# A nanobody against the strands and loops of a Deinococcus nucleotidyltransferase

A single tryptophan lies among the strands of this binding site, which is bordered by loops rich in acidic residues. The target is a nucleotidyltransferase from Deinococcus, possibly one domain of it, and the binder is a nanobody. Every structure here, and every change in binding, is a computational estimate and not a measurement.

Target sequence: MRAVQERCGVDLNEQGKPVSLHWRNRTYRVAREHDAFRAGGPWWLGEPSRDCWVLECGTLVVEVHRFDETDPPQEISGWWVARVQD

Starting nanobody: EVQLVESGGGLVQPGGSLRLSCAASGFYIKFYNMSWVRQAPGKGLEWIGRISYRGTIRYNPSLESLVTISRDNSKNTLYLQMNSLRAEDTATYYCARESTLSGSPYGGDYDYWGQGTTVTVSS

The two are predicted to dock like this:
């Protein structure tokens, strides 16, 4: 996958799973969840942990992150497309 | 469809207390960041506070001593408890869902709002 690191929006179902992706002014329906996991950022940068998903949206395959809220708040918080399948 | 319906507003005496409710439908509040916002007559919007999807709460520092935000995920309902009310707290109170496109940790971009409930503090 190629890194892109761009903000996105995500709609969630009752189980907290992504069902729609809003990215680059387009809306994608999630057809399949290939993977879901938690990850930590580089320890020396103090990046928050995040929930991660690998989603199939038609021909689009992306890795999406939801960074945890922090105190004090960080600009990295919220939803990002981290990687896209070329 | 996504709806937010505020209730519990009304007339209250100075020094009184009031609990506002925000009933959500069309989504599950447990997975979204939610805010309370108010607008006094003839004034701009004033952010009251925010509860994150993980349950972390932040308040407007000027209001923190007067308000408590909570939620009941089983009822899909957000609450605002207000105490020691003053005439300056007269306003329409709204709940709002934070857009998932928003990256601001201070809020500010909301994709759905309720119609509001009016609180009048009068002696």
């Amino acid at each position: 996958m190629r890194a892109v690191q761009e903000r996105c929006g995500v709609d969630l179902n009752e189980q907290g799973k992504p069902v729609s992706l809003h990215w680059r002014n387009r809306t994608y329906r999630v057809a399949r969840e290939h993977d879901a996991f938690r990850a930590g950022g580089p320890w020396w940068l103090g990046e928050p942990s995040r929930d991660c998903w690998v989603l199939e949206c038609g021909t689009l395959v992306v890795e999406v992150h939801r960074f945890d809220e922090t105190d004090p708040p960080q600009e990295i918080s919220g939803w990002w497309v981290a990687r896209v399948q070329d | 469809e996504v709806q937010l319906v505020e209730s519990g507003g009304g007339l209250v005496q100075p020094g009184g207390s009031l609990r506002l409710s925000c009933a959500a439908s069309g989504f599950y509040i447990k997975f979204y960041n939610m805010s309370w916002v108010r607008q006094a007559p003839g004034k701009g919007l004033e952010w009251i506070g925010r509860i994150s999807y993980r349950g972390t709460i932040r308040y407007n520092p000027s209001l923190e001593s007067l308000v408590t935000i909570s939620r009941d995920n089983s009822k899909n309902t957000l609450y605002l408890q207000m105490n020691s009310l003053r005439a300056e707290d007269t306003a329409t109170y709204y709940c709002a869902r934070e857009s998932t496109l928003s990256g601001s940790p201070y809020g500010g971009d909301y994709d759905y709002w309720g119609q509001g409930t009016t609180v009048t503090v009068s002696s």

Numbering is sequential along each chain and follows no antibody scheme. Each trial mutates the best design so far, the incumbent, and is compared with it. Mutations come in pairs, so neither can be assigned the outcome alone.

## Contacts with the target's backbone

In trial 1, the R58Y, T100I variant is predicted to bind less well. In the binder's CDR2, R58 hydrogen-bonds to the backbone of target T70. In CDR3, T100 bonds to the backbone of target V10 and rests against G9 and W79. The variant cannot be placed reliably, but isoleucine lacks threonine's hydroxyl, which may matter beside a strand.

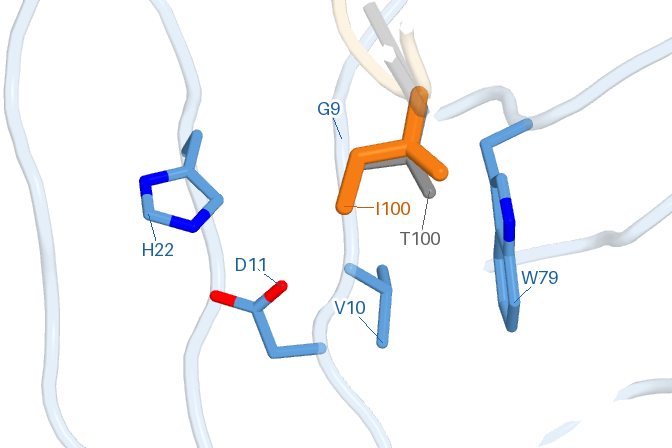
T100I, with the old side chain gray, the new one orange and target residues, including G9, V10 and W79, blue. Each close-up shows one of several predicted models, with close polar atoms joined by dashes; only those that persist from model to model count as bonds in the text.

In trial 2, there is reason to expect that F31Y with T100P makes binding much weaker. Binder F31, in CDR1, lies against target L12, E14, Q15 and G16, and its backbone bonds to R66. The new geometry is uncertain. Tyrosine may crowd this niche, while proline removes the hydroxyl at position 100 and constrains CDR3.

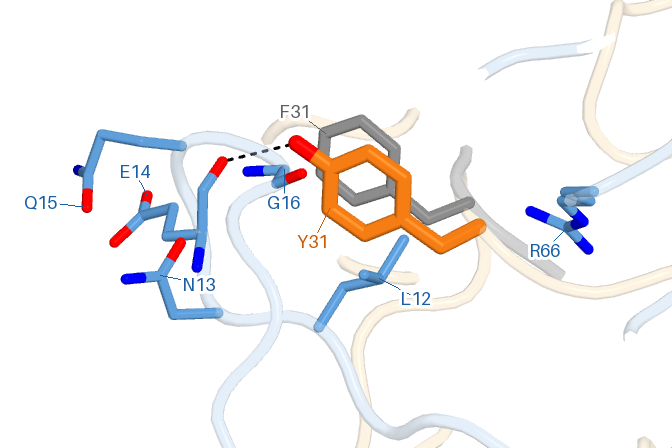
F31Y beside target L12 through G16 and R66.

Upon Y32R and R54A, in trial 3, the complex is predicted to form far less readily. Binder Y32 hydrogen-bonds to the backbone of target L12, and binder R54 forms salt bridges with target D51 and D68, although it also approaches the like-charged R38. No dependable arrangement emerges, but alanine cannot supply either bridge.

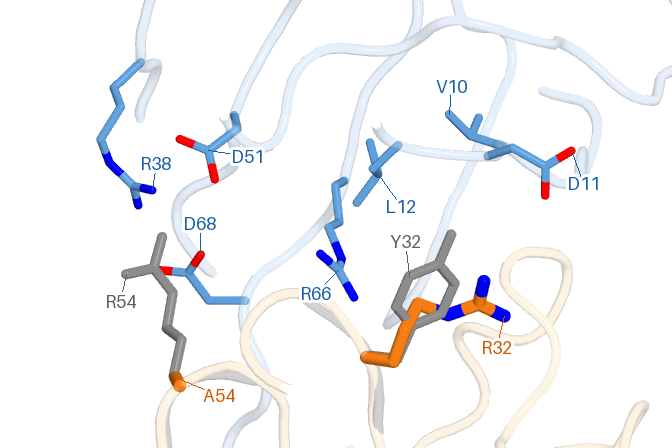
Y32R and R54A laid onto the incumbent's pose, near target L12, R38, D51 and D68.

Trial 4 enters Y32N with R54I, and the computed verdict is an impaired binder. Its contacts are unresolved. Asparagine may be too short to reach the backbone of target L12, and isoleucine offers no charge to the two aspartates.

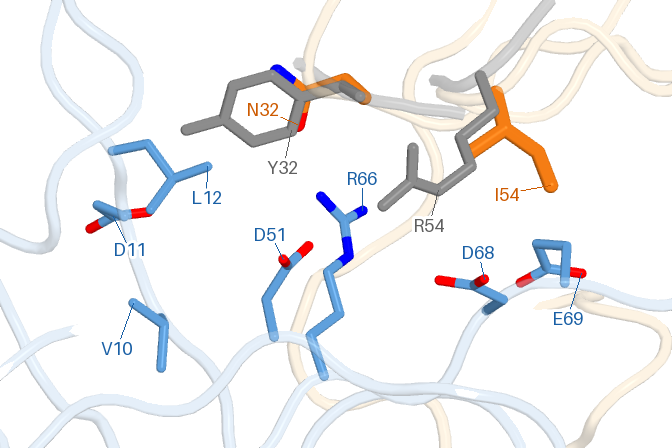
R54I and Y32N with target L12, D51, R66 and D68.

## Around the target's R66 and the acidic residues

The F31M, R54Y variant of trial 5 is predicted to lose much of its affinity. A flexible chain replaces the ring against the target's E14 to G16 loop, and a neutral ring replaces the cation facing D51 and D68. Either could be costly, though the variant's position is too uncertain to tell.

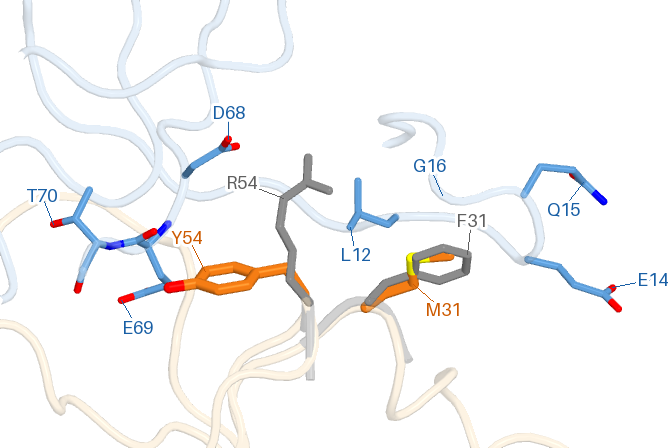
F31M and R54Y laid onto the incumbent's pose, near target Q15, G16, D68 and E69.

For R54N with G103D, in trial 6, predicted binding deteriorates. In the incumbent, the backbone of G103 in CDR3 bonds to target S77. The variant has no trustworthy structure, but removing a positive charge while adding a negative one plausibly suits this acidic site poorly.

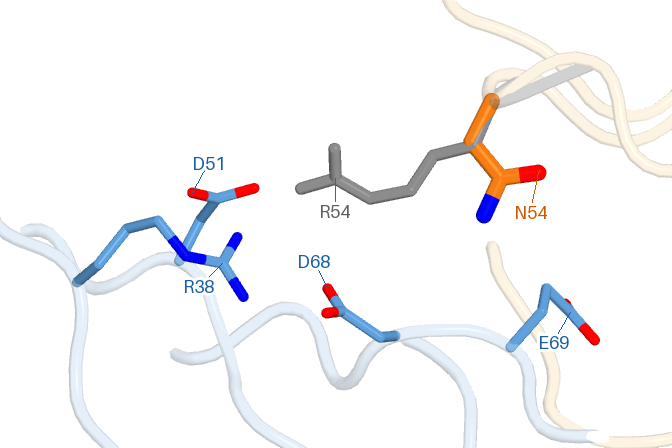
R54N laid onto the incumbent's pose, with target R38, D51, D68 and E69.

In trial 7, F31N with Y53M is expected to weaken binding greatly. The mutations remove two binder rings, one against the target's E14 to G16 loop and the other, Y53 of CDR2, against target R66. Lost packing surface is a reasonable inference, although the replacement contacts are unknown.

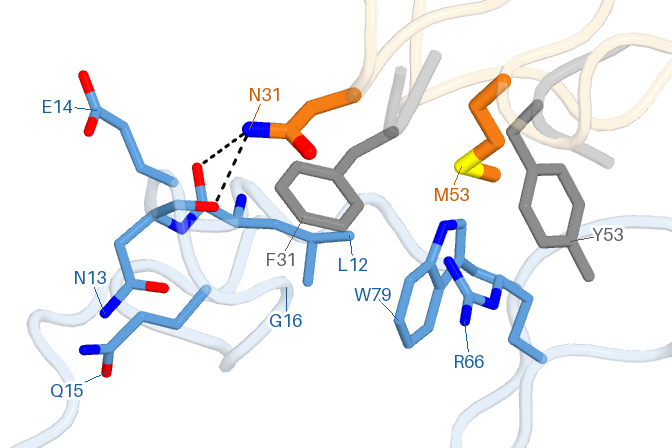
F31N and Y53M among target L12 through G16, R66 and W79.

With F31R and R97Y, in trial 8, the modelled complex forms far less readily. Binder R97, at the base of CDR3, only grazes target D11, whereas F31 is closely engaged. The variant finds no settled orientation. Arginine may fit the phenyl ring's niche badly, and tyrosine may disturb CDR3.

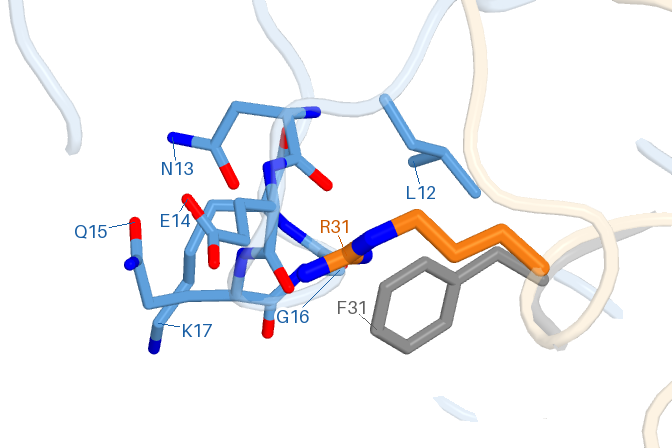
F31R laid onto the incumbent's pose, beside target L12 through K17.

Trial 9 pairs F31Q with Y53K, and the predicted verdict is a poorer binder. Flexible polar chains replace both rings, with no reliable picture of where they go. Lysine might be repelled by target R66, against which tyrosine could lie without a competing charge.

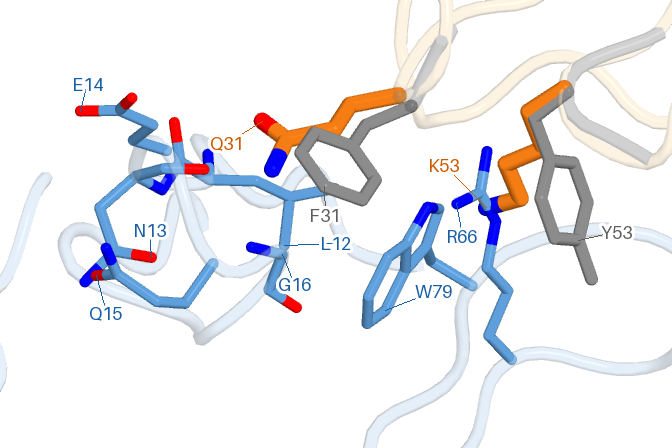
F31Q and Y53K laid onto the incumbent's pose, near target L12 through G16 and R66.

The S52T, R97Y variant of trial 10 loses a great deal of computed affinity. Binder S52, in CDR2, merely brushes target E69, as R97 does D11, and the variant's placement is unclear. These faint contacts do not explain so large a loss.

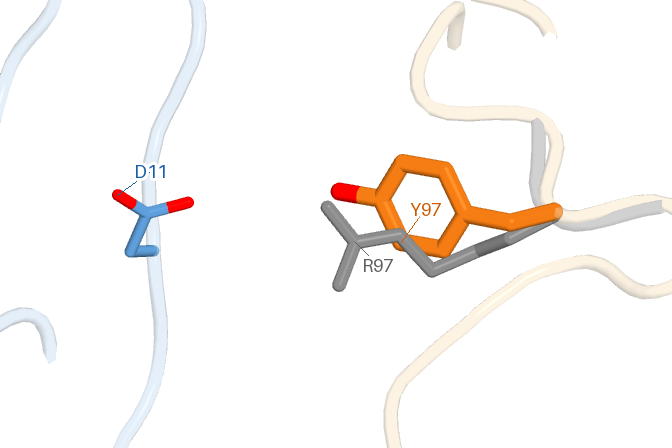
R97Y laid onto the incumbent's pose, with target D11.

## The target's C8 and G9 patch and the flanking loops

For Y28G with L101F, in trial 11, predicted binding improves greatly. Binder Y28, in CDR1, leans on target E14 and hydrogen-bonds to it, whereas glycine only skims N13 and E14. In CDR3, F101 covers target C8 and G9 as leucine did. A flat ring may better suit the backbone that a glycine leaves exposed.

Elsewhere, the backbone of binder G26 gains a bond to target E14, and binder Y32 and Y53 settle against target L12 and E69, respectively. Binder F31 gives up packing with E14, and T100 with G9. Glycine may therefore allow CDR1 to reseat. This variant becomes the incumbent.

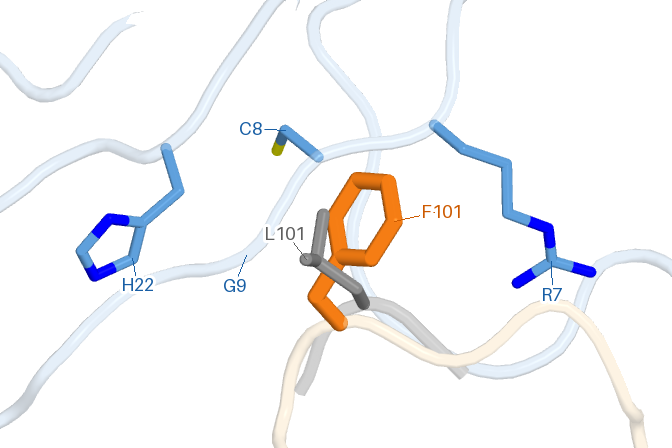
L101F with target R7, C8, G9 and H22.

In trial 12, there is reason to expect that R58K with T100V makes binding weaker. Binder R58 now only grazes target D71 and P73, and lysine gains a salt bridge to D71. Valine touches target G9 and V10 but loses threonine's bond to the V10 backbone and its contact with W79. Binder S52 and Y53 also lose their packing against target E69. As in trial 1, the missing hydroxyl is a plausible cause.

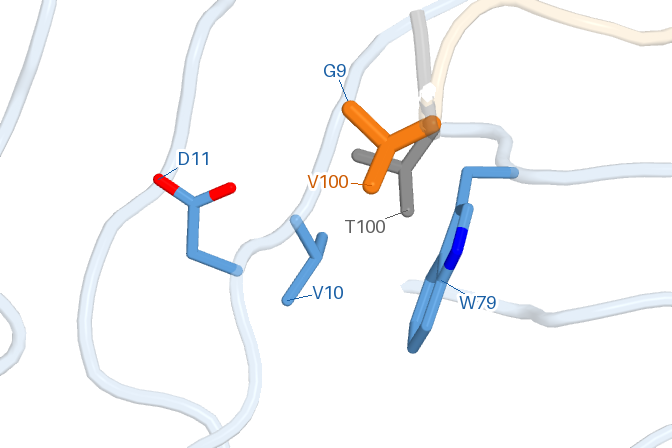
T100V with target G9, V10, D11 and W79.

Upon Y53G and R58K, in trial 13, the complex is expected to form far less readily. The incumbent's Y53 lies against target R66 and E69 and bonds to D68 and the backbone of F67. Glycine holds none of these contacts, K58 stays marginal near D71 and P73, and binder P105 slips off target P73. Removing the tyrosine seems the larger cost.

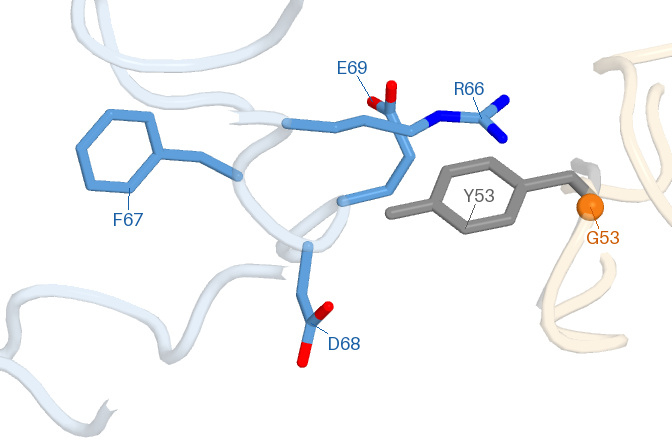
Y53G beside target R66, F67, D68 and E69.

Trial 14 enters Y32M with F101M, and the computed verdict is a weaker binder. M32 loses tyrosine's packing and hydrogen bond with target L12 and scarcely reaches R66. M101 meets target G9 and H22 in place of C8 and G9, and binder S52 loses its packing with target E69. Hydrophobicity without a ring may be insufficient at one or both positions.

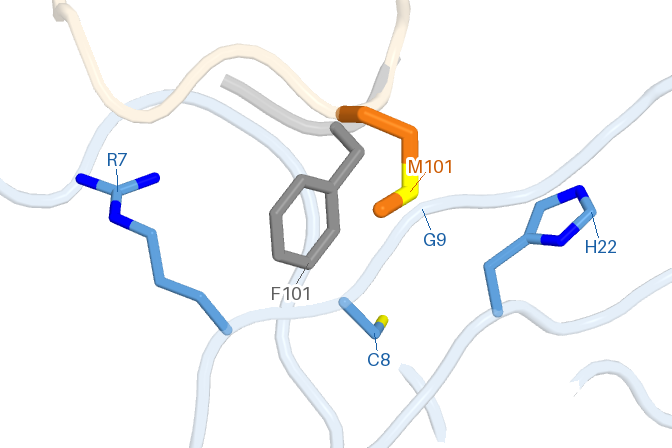
F101M with target R7, C8, G9 and H22.

## The target's E69 and E14 loops

The S52G, Y53L variant of trial 15 is predicted to lose affinity. Binder S52 rests against target E69, which glycine hardly reaches. Leucine keeps the contact with target R66 but not those with F67, D68 and E69, and binder D111 comes near the like-charged target D11. Retaining some packing may explain a milder loss than in trial 13.

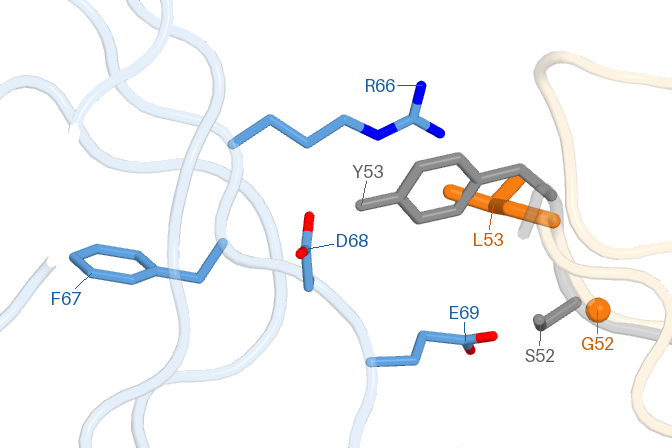
Y53L and S52G beside target R66 through E69.

For G26K with S52N, in trial 16, binding is expected to improve. Binder K26 keeps glycine's backbone bond to target E14. N52 preserves serine's packing against target E69 and adds a hydrogen bond, while binder Y53 ceases to lean on that glutamate. The longer amide plausibly reaches E69 better, though lysine's charge may also help near an acidic loop. Both mutations pass into the new incumbent.

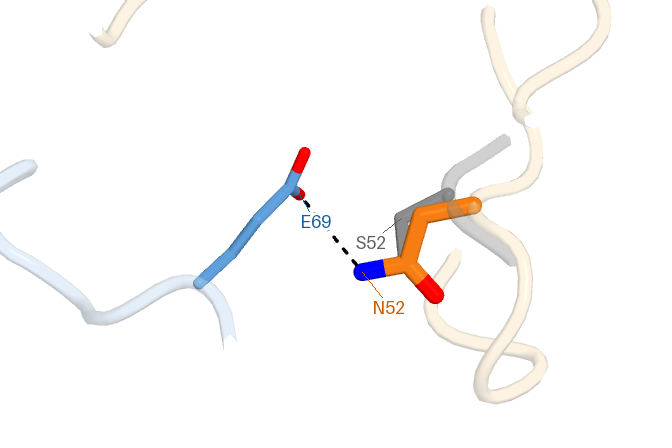
S52N with target E69.

In trial 17, F31L with P105R is expected to make binding much weaker. Binder F31 lies against target Q15 and G16, with its backbone bonded to R66, and P105 in CDR3 rests on target E75. The variant cannot be positioned with confidence. Although arginine might seem suited to E75, losing proline's rigidity or phenylalanine's flat face may outweigh any attraction.

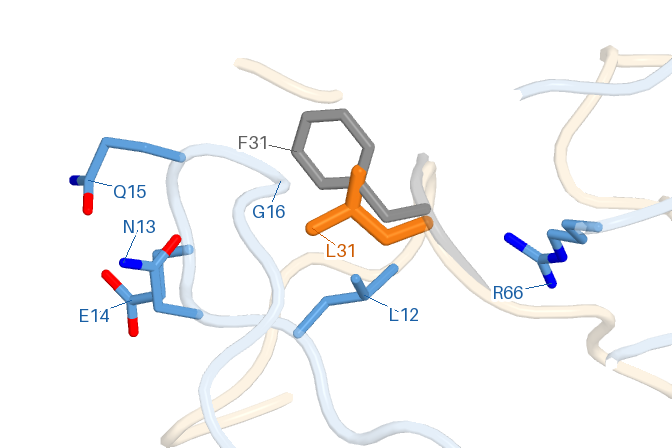
F31L beside target L12 through G16 and R66.

## The interface as a whole

The best design is the variant from trial 16, carrying G26K, Y28G, S52N and L101F. It is predicted to bind far better than the start, with moderate confidence in the modelled interface.

Final nanobody: EVQLVESGGGLVQPGGSLRLSCAASKFGIKFYNMSWVRQAPGKGLEWIGRINYRGTIRYNPSLESLVTISRDNSKNTLYLQMNSLRAEDTATYYCARESTFSGSPYGGDYDYWGQGTTVTVSS

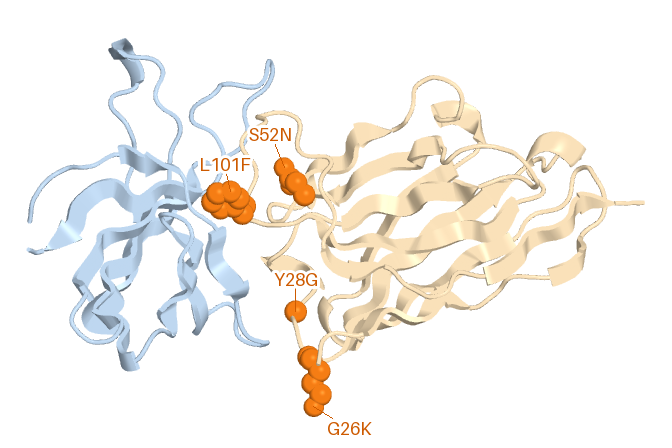
The final complex, with the target pale blue, the binder pale orange and side chains that differ from the start as orange spheres.

The predictions favor aromatic binder residues across all three loops: F31 against target Q15 and G16, Y32 at L12, Y53 at R66 and D68, and F101 over C8 and G9. They also favor a small hydroxyl-bearing residue at binder position 100, where threonine bonds to the target's V10 backbone beside W79. Glycine at position 28 is favored together with F101.

Toward the acidic loops, the favored design presents hydrogen-bond donors and cations. Binder N33, R50 and N52 engage target E69, R58 pairs with D71, and the K26 backbone bonds to E14. R54 appears worth keeping because every variant replacing it fares worse, although its starting salt bridges are absent from the final model.

With the caution that every mutation has a partner, the predictions advise against replacing the binder's F31, even with tyrosine, removing the rings at 32, 53 or 101, giving up the hydroxyl at 100, or placing tyrosine at 97.